Point mutations in a nanobody designed against an archaeal SRPBCC family protein

The target is an SRPBCC family protein from a Candidatus Bathyarchaeota archaeon, possibly a single domain of it. The site consists of two helical stretches and their neighbouring loops, one rich in arginine and the other largely hydrophobic.

Target sequence: MPTAESKITVKAKVEEIYGFLRDLRNIGRCLGVVEEINLVDGEAIWILKTQQARITRTREVRAKYITLEENKRIIWEAKGGNLYIHGEFIFKTNSEIEVNVKLTFEVLGPLGAILRPMISITIGSRLESLIQYLKENVEASHTLIHKPV

Starting nanobody (VHH): EVQLQASGGGLVQAGGSLRLSCAASGRTDDIDIMAWFRQAPGKEREFVTAILLSGGITSYTDSVKGRFTISRDNAKNTVYLEMNSLKPEDTAVYYCATYGFSLRPGSPVDDPPDYWGQGTQVTVSS

Predicted complex (target, then binder):
């Protein structure tokens, strides 16, 4: 499965980082492939941008948390059609907050086998987009209580 | 509608080579990926290789990497499969198939190709 992983230092309190990521809308916005987000019963429907939807034959995915360990770990996934996305945030409180970020992006079935080389080439830029968006929103000295969609 | 004509199969000794062709006709402007699948006797149809027609990105199943090469001639709407170092395990009916990028409602986990050719038999003797 195409996977990218990076360990980064984030200049913010762990509670601010965790709180930002505790909103599936913020995770969806971080990925750079989502055009619209609708909340449904503690989960989120992520509507993919047109180009990604065409390539994967998947218009939307349903995102949910799998594991929530306050200020320590977040595991989430999004599924729909042929598409499976999985992400993990692990926080370590040292002198600064370290965040280990892992992203998996898989297209299932025969279509996945055909597209996997292209996904593997691009997964790193997806991770970079996620990291940049995360830093811009938590290191800007904002309180991360609520962000509208 | 798309029609796919695969050809070039035959009988060859182990270690030998064959070249398959798949020509597409009909509404070929909707084709984005051309692929080869194969089905050995008593087994399910399996993915072999594919090429993205824009840009030429290729994908291969592990068992054929380094032995098989897919290539394209976009002017002729044709892809080729060059099969080298053939093994008895490569014996199968080889099918050409296509995918077009399209939006669909949520679908089963395995999304099949849009169109299939009739297949061409490849037999590799020991």
């Amino acid at each position: 499965m195409p996977t990218a992983e990076s360990k980064i230092t984030v200049k913010a309190k762990v509670e601010e980082i965790y709180g930002f990521l505790r909103d599936l809308r913020n995770i969806g916005r971080c990925l750079g492939v989502v055009e619209e987000i609708n909340l449904v019963d503690g989960e989120a429907i992520w509507i993919l941008k047109t180009q990604q939807a065409r390539i994967t034959r998947t218009r939307e995915v349903r995102a949910k948390y799998i594991t929530l360990e306050e200020n320590k770990r977040i595991i989430w996934e999004a599924k729909g059609g042929n598409l499976y996305i999985h992400g993990e945030f692990i926080f370590k409180t040292n002198s600064e907050i370290e965040v280990n970020v892992k992203l998996t992006f898989e297209v299932l079935g025969p279509l996945g086998a055909i597209l996997r080389p292209m996904i593997s080439i691009t997964i790193g830029s997806r991770l970079e987009s996620l990291i940049q968006y995360l830093k811009e929103n938590v290191e800007a000295s904002h309180t991360l209580i609520h962000k509208p969609v | 509608e798309v029609q796919l004509q695969a050809s070039g199969g035959g009988l060859v000794q182990a270690g030998g080579s064959l070249r398959l062709s798949c020509a597409a006709s009909g509404r070929t402007d909707d084709i984005d990926i051309m692929a080869w699948f194969r089905q050995a006797p008593g087994k399910e149809r399996e993915f072999v290789t594919a090429i993205l027609l824009s840009g030429g990105i290729t994908s291969y199943t592990d068992s054929v990497k380094g032995r098989f090469t897919i290539s394209r001639d976009n002017a002729k709407n044709t892809v080729y499969l060059e099969m080298n170092s053939l093994k008895p395990e490569d014996t199968a009916v080889y099918y050409c198939a296509t995918y077009g990028f399209s939006l669909r409602p949520g679908s089963p986990v395995d999304d099949p190709p849009d169109y299939w050719g009739q297949g061409t038999q490849v037999t590799v003797s020991s």

Numbering runs sequentially along each chain and follows no antibody scheme. All structures and binding outcomes here are computational estimates, and none has been measured.

In the starting model, binder Ile33, Phe37, Phe47, Ala50, Ile57, Ser59 and Tyr99 cover the target's hydrophobic stretch from Pro110 to Met118. CDR3 also meets the other stretch, placing Phe101 and Leu103 against target Ala53 to Ile55, and Asp111 and Asp114 against target Arg57. Each mutant is built on, and compared with, the best design so far, called the template.

Mutant 1. In the modelled complex, the p.Ile57Leu variant binds more favorably than the starting design. Binder position 57, in CDR2, rests against target Met118 both before and after the mutation. Since the partner is unchanged, the contacts do not explain the gain, although moving the branch point away from the backbone may improve the fit to the methionine. This mutant becomes the template.

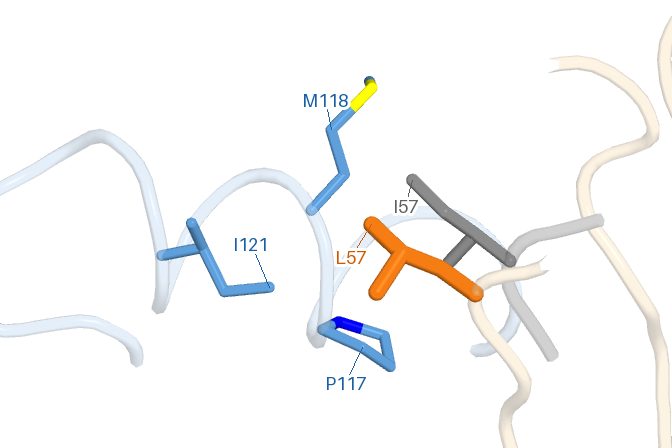
The p.Ile57Leu site, with the old side chain in gray, the new one in orange, and target Pro117, Met118 and Ile121 in blue. Only one of the repeated predictions is pictured each time, with dashes for its possible hydrogen bonds; the text counts only contacts that most of the models share.

Mutant 2. The p.Asp111Phe mutation severely compromises predicted affinity. In the template, CDR3 Asp111 forms a salt bridge with target Arg57 and a hydrogen bond with target Asn82. Phenylalanine can make neither, and the mutant cannot be placed reliably on the target. The likely cause is the exchange of a small charged group for a bulky nonpolar ring between polar partners.

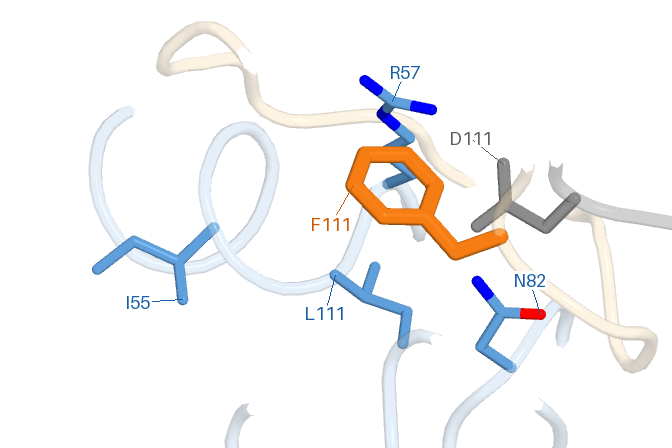
The p.Asp111Phe variant laid onto the template's pose, with target Ile55, Arg57, Asn82 and Leu111.

Mutant 3. After p.Tyr99Arg, the binder is expected to show a large loss in affinity relative to the template. Tyr99 of CDR3 lies against target Arg57, Leu111 and Ile114, spanning both halves of the site. With arginine there, the binding mode becomes uncertain. A positive charge probably suits neither the target's aliphatic side chains nor its arginine.

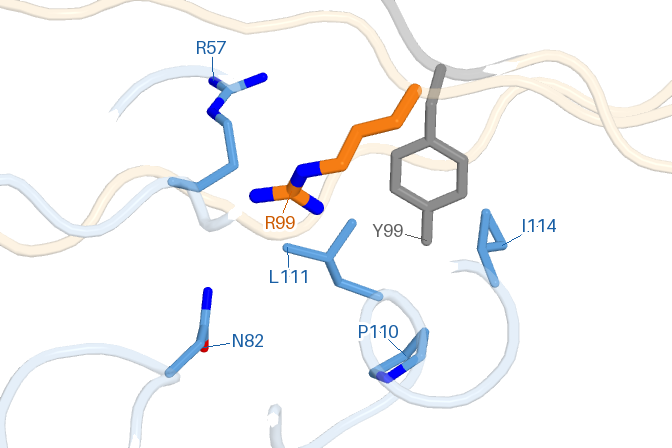
Close-up of p.Tyr99Arg with target Arg57, Asn82, Pro110, Leu111 and Ile114.

Mutant 4. For p.Ser102Thr, the prediction is essentially no change from the template. CDR3 Ser102 only grazes target Arg54 and Arg57, whereas Thr102 hydrogen-bonds to that Arg54 through its backbone. The bond does not involve the added methyl group, which suggests that the side chain contributes little. Serine is retained.

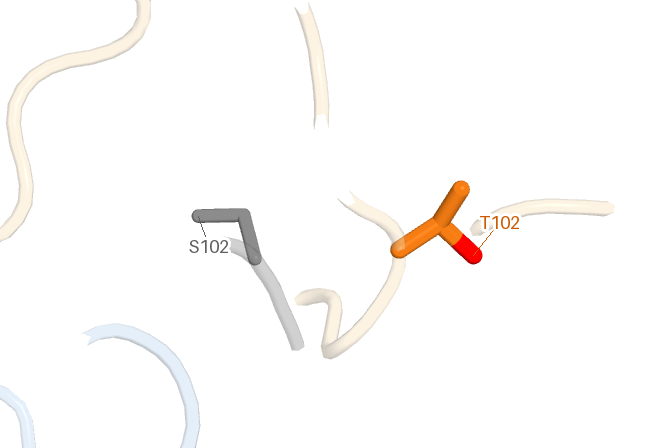
Close-up of p.Ser102Thr with the old binder laid onto the new pose and no target residue near enough to draw.

Mutant 5. Were the binder to take on p.Phe101Leu, the predicted result would be weaker binding. The ring of CDR3 Phe101 sits against target Arg54, and the leucine mutant has no well-defined placement. Aromatic faces pair well with the guanidinium group of arginine, so hydrophobicity alone may be insufficient here.

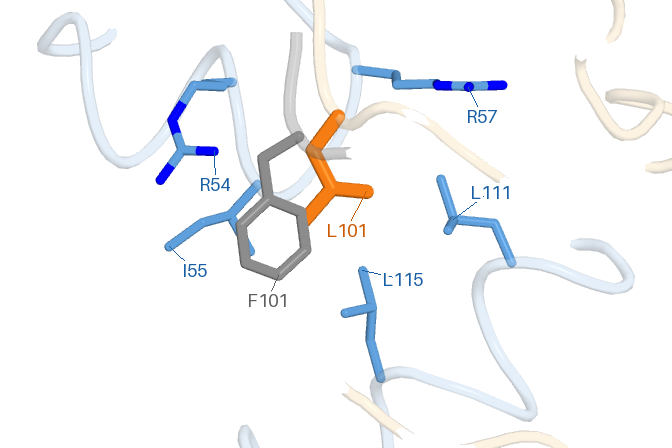
Close-up of p.Phe101Leu with target Arg54, Ile55, Arg57, Leu111 and Leu115.

Mutant 6. Set against the template, p.Ser59Tyr is computed to bind worse. Ser59 in CDR2 hydrogen-bonds to the backbone of target Ala113 and nestles against target Ile114 and Pro117. No dependable arrangement emerges with tyrosine. Its hydroxyl sits at the far end of a large ring and presumably cannot reproduce so close an approach to the helix.

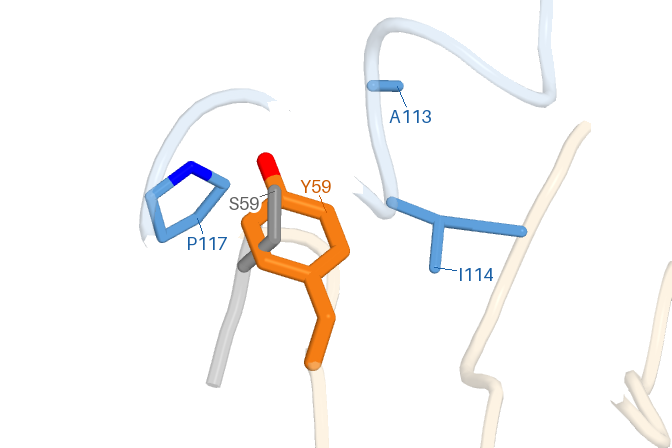
Close-up of p.Ser59Tyr with target Ala113, Ile114 and Pro117.

Mutant 7. In models of the complex, the p.Ser59Ala variant binds less favorably than the template. Alanine should fit wherever serine does, but it lacks the hydroxyl to bond with the backbone of target Ala113, and its contacts cannot be assigned with confidence. Together with the tyrosine result, this suggests that the position needs both small size and a hydrogen-bonding group.

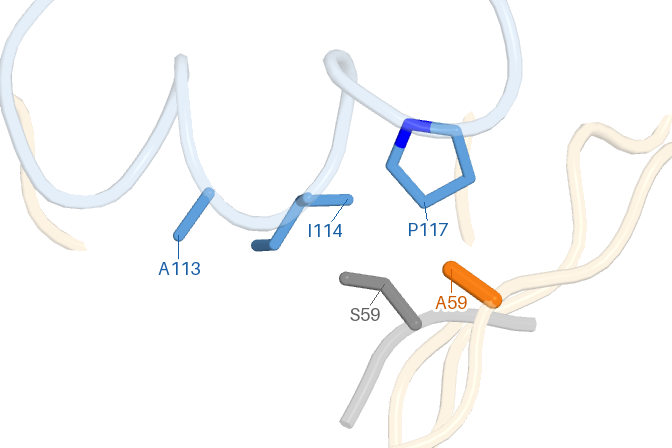
Close-up of p.Ser59Ala with target Ala113, Ile114 and Pro117.

Mutant 8. The p.Asp114Ser mutation sharply reduces predicted affinity. Binder Asp114, near the end of CDR3, forms a salt bridge with target Arg57, the same residue that binder Asp111 engages. Serine is shorter and neutral, and the model no longer settles on a clear complex. Apparently the remaining aspartate cannot compensate.

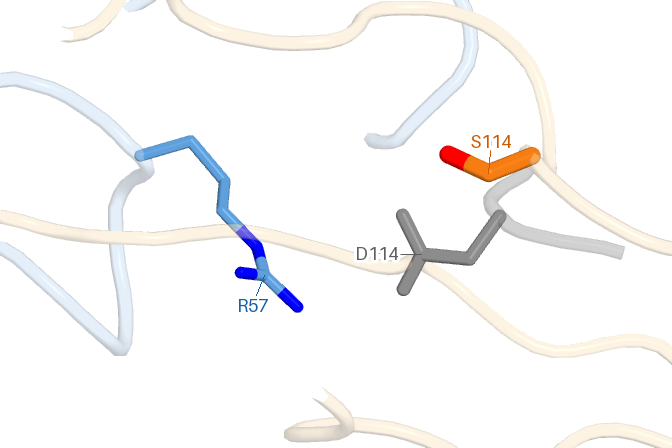
Close-up of p.Asp114Ser with target Arg57.

Mutant 9. After p.Pro108Val, the binder is expected to show about the same affinity as the template. CDR3 Pro108 leans on target Asn82 and Leu108, while valine keeps only a glancing contact with the asparagine. The reduced packing has no evident cost, so these loop contacts seem to be minor. Proline stays in the template.

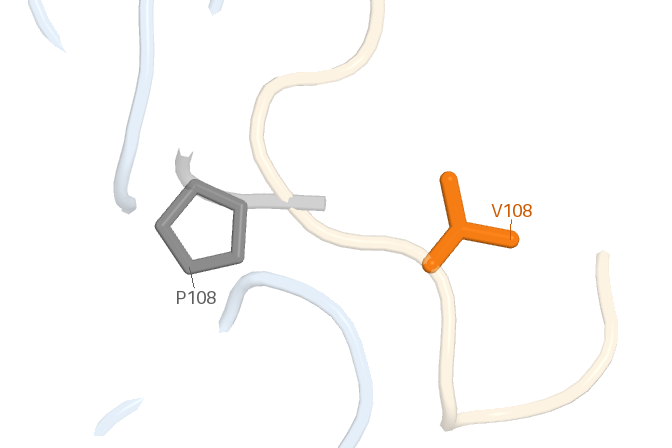
Close-up of p.Pro108Val with the old binder laid onto the new pose and no target residue near enough to draw.

Mutant 10. For p.Leu103Gly, the prediction is a regression from the template. Leu103 in CDR3 covers target Ala53 and Arg54, and without its side chain the binder's position is poorly determined. Glycine both removes nonpolar surface and loosens the backbone, and either effect could account for the loss.

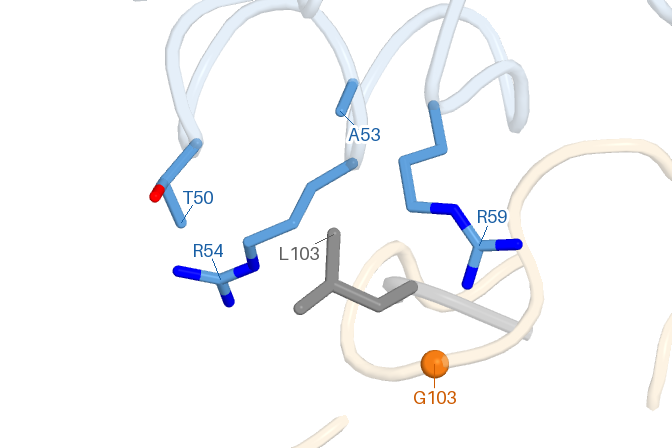
Close-up of p.Leu103Gly with target Thr50, Ala53, Arg54 and Arg59.

Mutant 11. Were the binder to carry p.Tyr99Glu, modelled binding would be far weaker. Glutamate could in principle pair with target Arg57, but it gives up the ring that also contacts target Leu111 and Ile114, and no trustworthy pose results. Since both charges fare badly at this CDR3 position, the broad, uncharged surface of tyrosine is probably what matters.

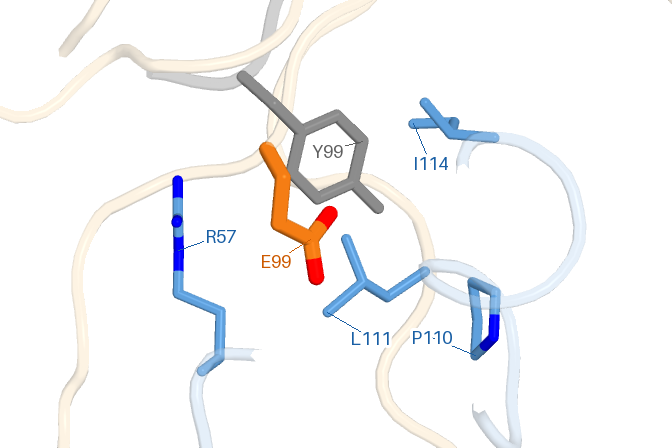
Close-up of p.Tyr99Glu with target Arg57, Pro110, Leu111 and Ile114.

Mutant 12. Compared with the template, p.Asp114Gln is computed to bind far worse. Glutamine can form hydrogen bonds but cannot replace the salt bridge from CDR3 to target Arg57, and the geometry of the complex becomes doubtful. A short and a long neutral side chain both incur large losses, which points to the negative charge as the important feature.

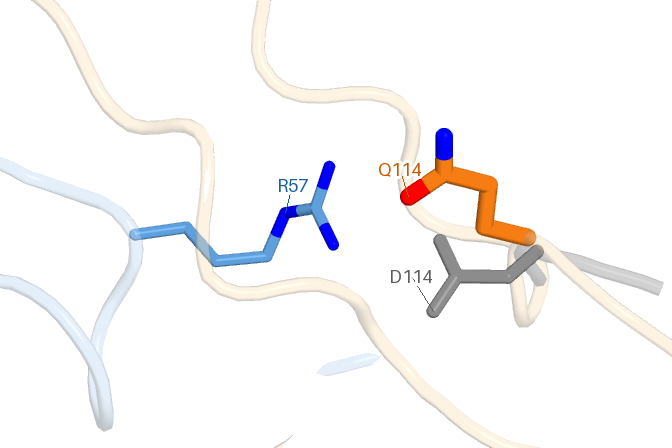
Close-up of p.Asp114Gln with target Arg57.

Mutant 13. When modelled with the target, the p.Leu57Gln variant binds less favorably than the template. A polar amide replaces the CDR2 leucine that touches target Met118, leaving no reliable picture of the interface. The variants at this position are consistent with a preference for a nonpolar partner to the methionine, with shape separating leucine from isoleucine.

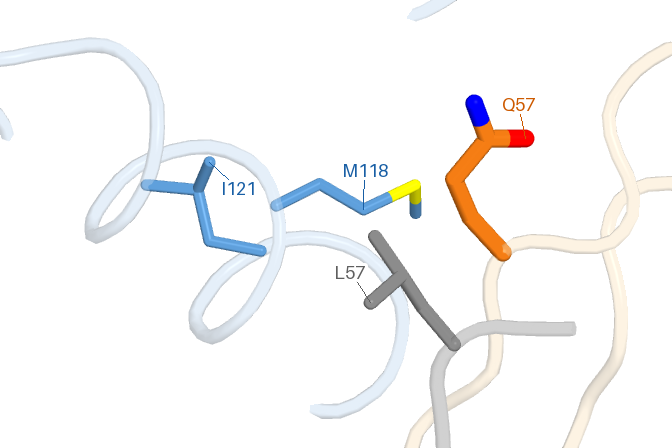
Close-up of p.Leu57Gln with target Met118 and Ile121.

Mutant 14. The p.Asp111Gln mutation lowers predicted affinity. It removes the CDR3 charge that pairs with target Arg57, and the pose is too uncertain to show whether the hydrogen bond to target Asn82 survives. The penalty is milder than with phenylalanine, perhaps because an amide is better tolerated in polar surroundings. The template still carries only p.Ile57Leu.

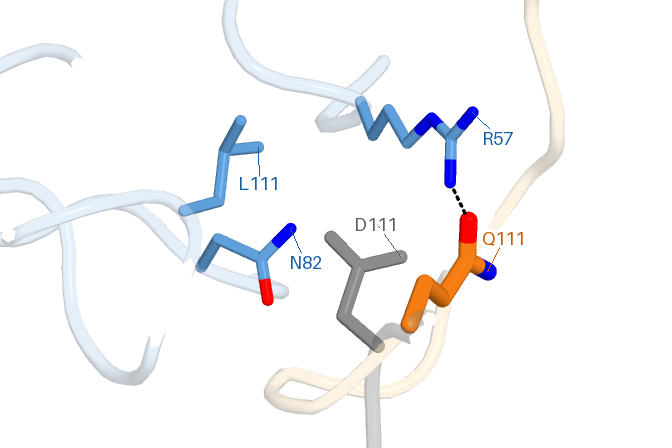
Close-up of p.Asp111Gln with target Arg57, Asn82 and Leu111.

Mutant 15. After p.Pro112Trp, the binder is expected to show a large gain in affinity over the template. CDR3 Pro112 merely brushes target Arg57, whereas tryptophan packs against target Pro110, and an indole is a good partner for a proline ring. The wider interface shifts as well. Target Ile114 loses its packing with binder Ile33, Ala50 and Ser59 and meets framework Phe37, while binder Ser59 reaches target Met118 and binder Leu103 reaches target Arg57. The gain may reflect both the new ring contact and this reseating. The mutation is carried forward.

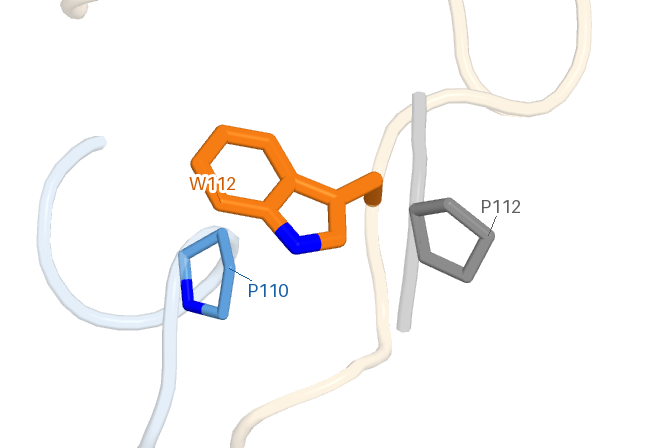
Close-up of p.Pro112Trp with target Pro110.

Mutant 16. For p.Arg104Gly, the prediction is a step back from the new template. CDR3 Arg104 has only marginal contact with target Arg57, and glycine has similarly little with target Arg59. Elsewhere, binder Asp32 gains contact with target Arg54, and binder Leu103 loses its packing against target Arg57. The direct contacts explain little, but glycine may make the loop too flexible to hold Leu103 in place. Arginine is retained.

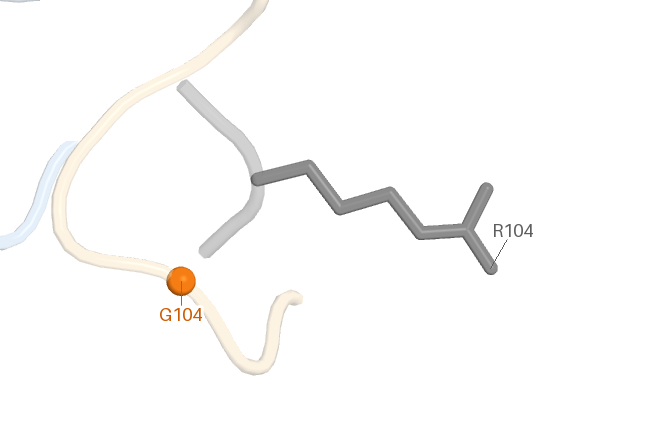
Close-up of p.Arg104Gly, with no target residue near enough to draw.

Mutant 17. Were the binder to take on p.Pro105Ser, the predicted result would be an improvement in binding. CDR3 Pro105 has no consistent contact with the target, whereas serine lies against target Glu60. In CDR1, the Asp29 backbone gains a hydrogen bond to target Arg54, and Asp32 packs against the same arginine. Leu52 of CDR2 also meets target Ile55. Releasing the proline's backbone constraint may let the binder settle more fully onto the site. The mutation is kept.

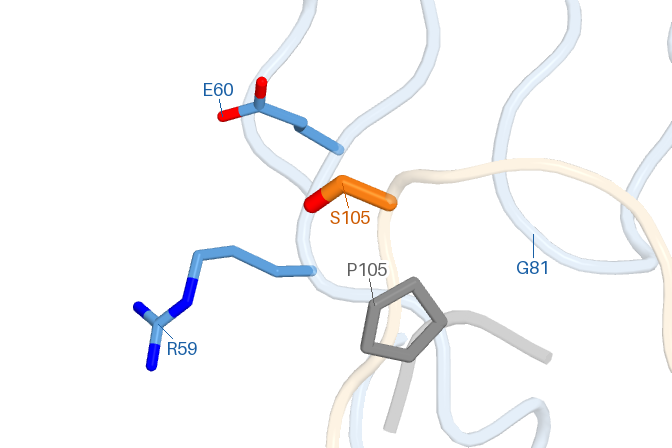
Close-up of p.Pro105Ser with the old binder laid onto the new pose, showing target Arg59, Glu60 and Gly81.

The best design overall combines p.Ile57Leu, p.Pro112Trp and p.Pro105Ser. It is predicted to bind far better than the starting nanobody, and its interface is modelled with moderate confidence.

Final sequence: EVQLQASGGGLVQAGGSLRLSCAASGRTDDIDIMAWFRQAPGKEREFVTAILLSGGLTSYTDSVKGRFTISRDNAKNTVYLEMNSLKPEDTAVYYCATYGFSLRSGSPVDDWPDYWGQGTQVTVSS

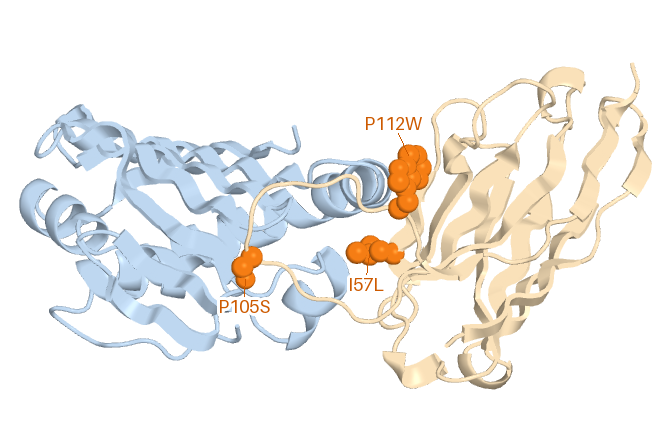
The whole final complex, with the target in pale blue, the binder in pale orange and the side chains that differ from the start as orange spheres.

Against this target, the predictions favor a binder that surrounds target Arg57 with negative charge and covers the adjacent hydrophobic helix. CDR3 carries most of that interface. It calls for aspartates at binder positions 111 and 114 to pair with the arginine, tyrosine at 99 to span both halves of the site, and tryptophan at 112 against target Pro110. An aromatic ring at binder position 101 and a nonpolar side chain at 103 cover target Arg54 and Ala53, and serine is favored over proline at binder position 105.

In CDR2, the models favor a small hydroxyl-bearing residue at 59, which in the final complex bonds to the backbone of target Ile114. They also prefer leucine at binder position 57, although it is not among the final contacts, where binder Leu52 and Ser59 cover target Met118. Binder positions 102 and 108 tolerate the substitutions tried. The predictions argue against neutralizing binder Asp111 or Asp114, placing a charge at 99, removing the ring at 101, making 57 polar, enlarging Ser59 or removing its hydroxyl, and introducing glycine at 103 or 104.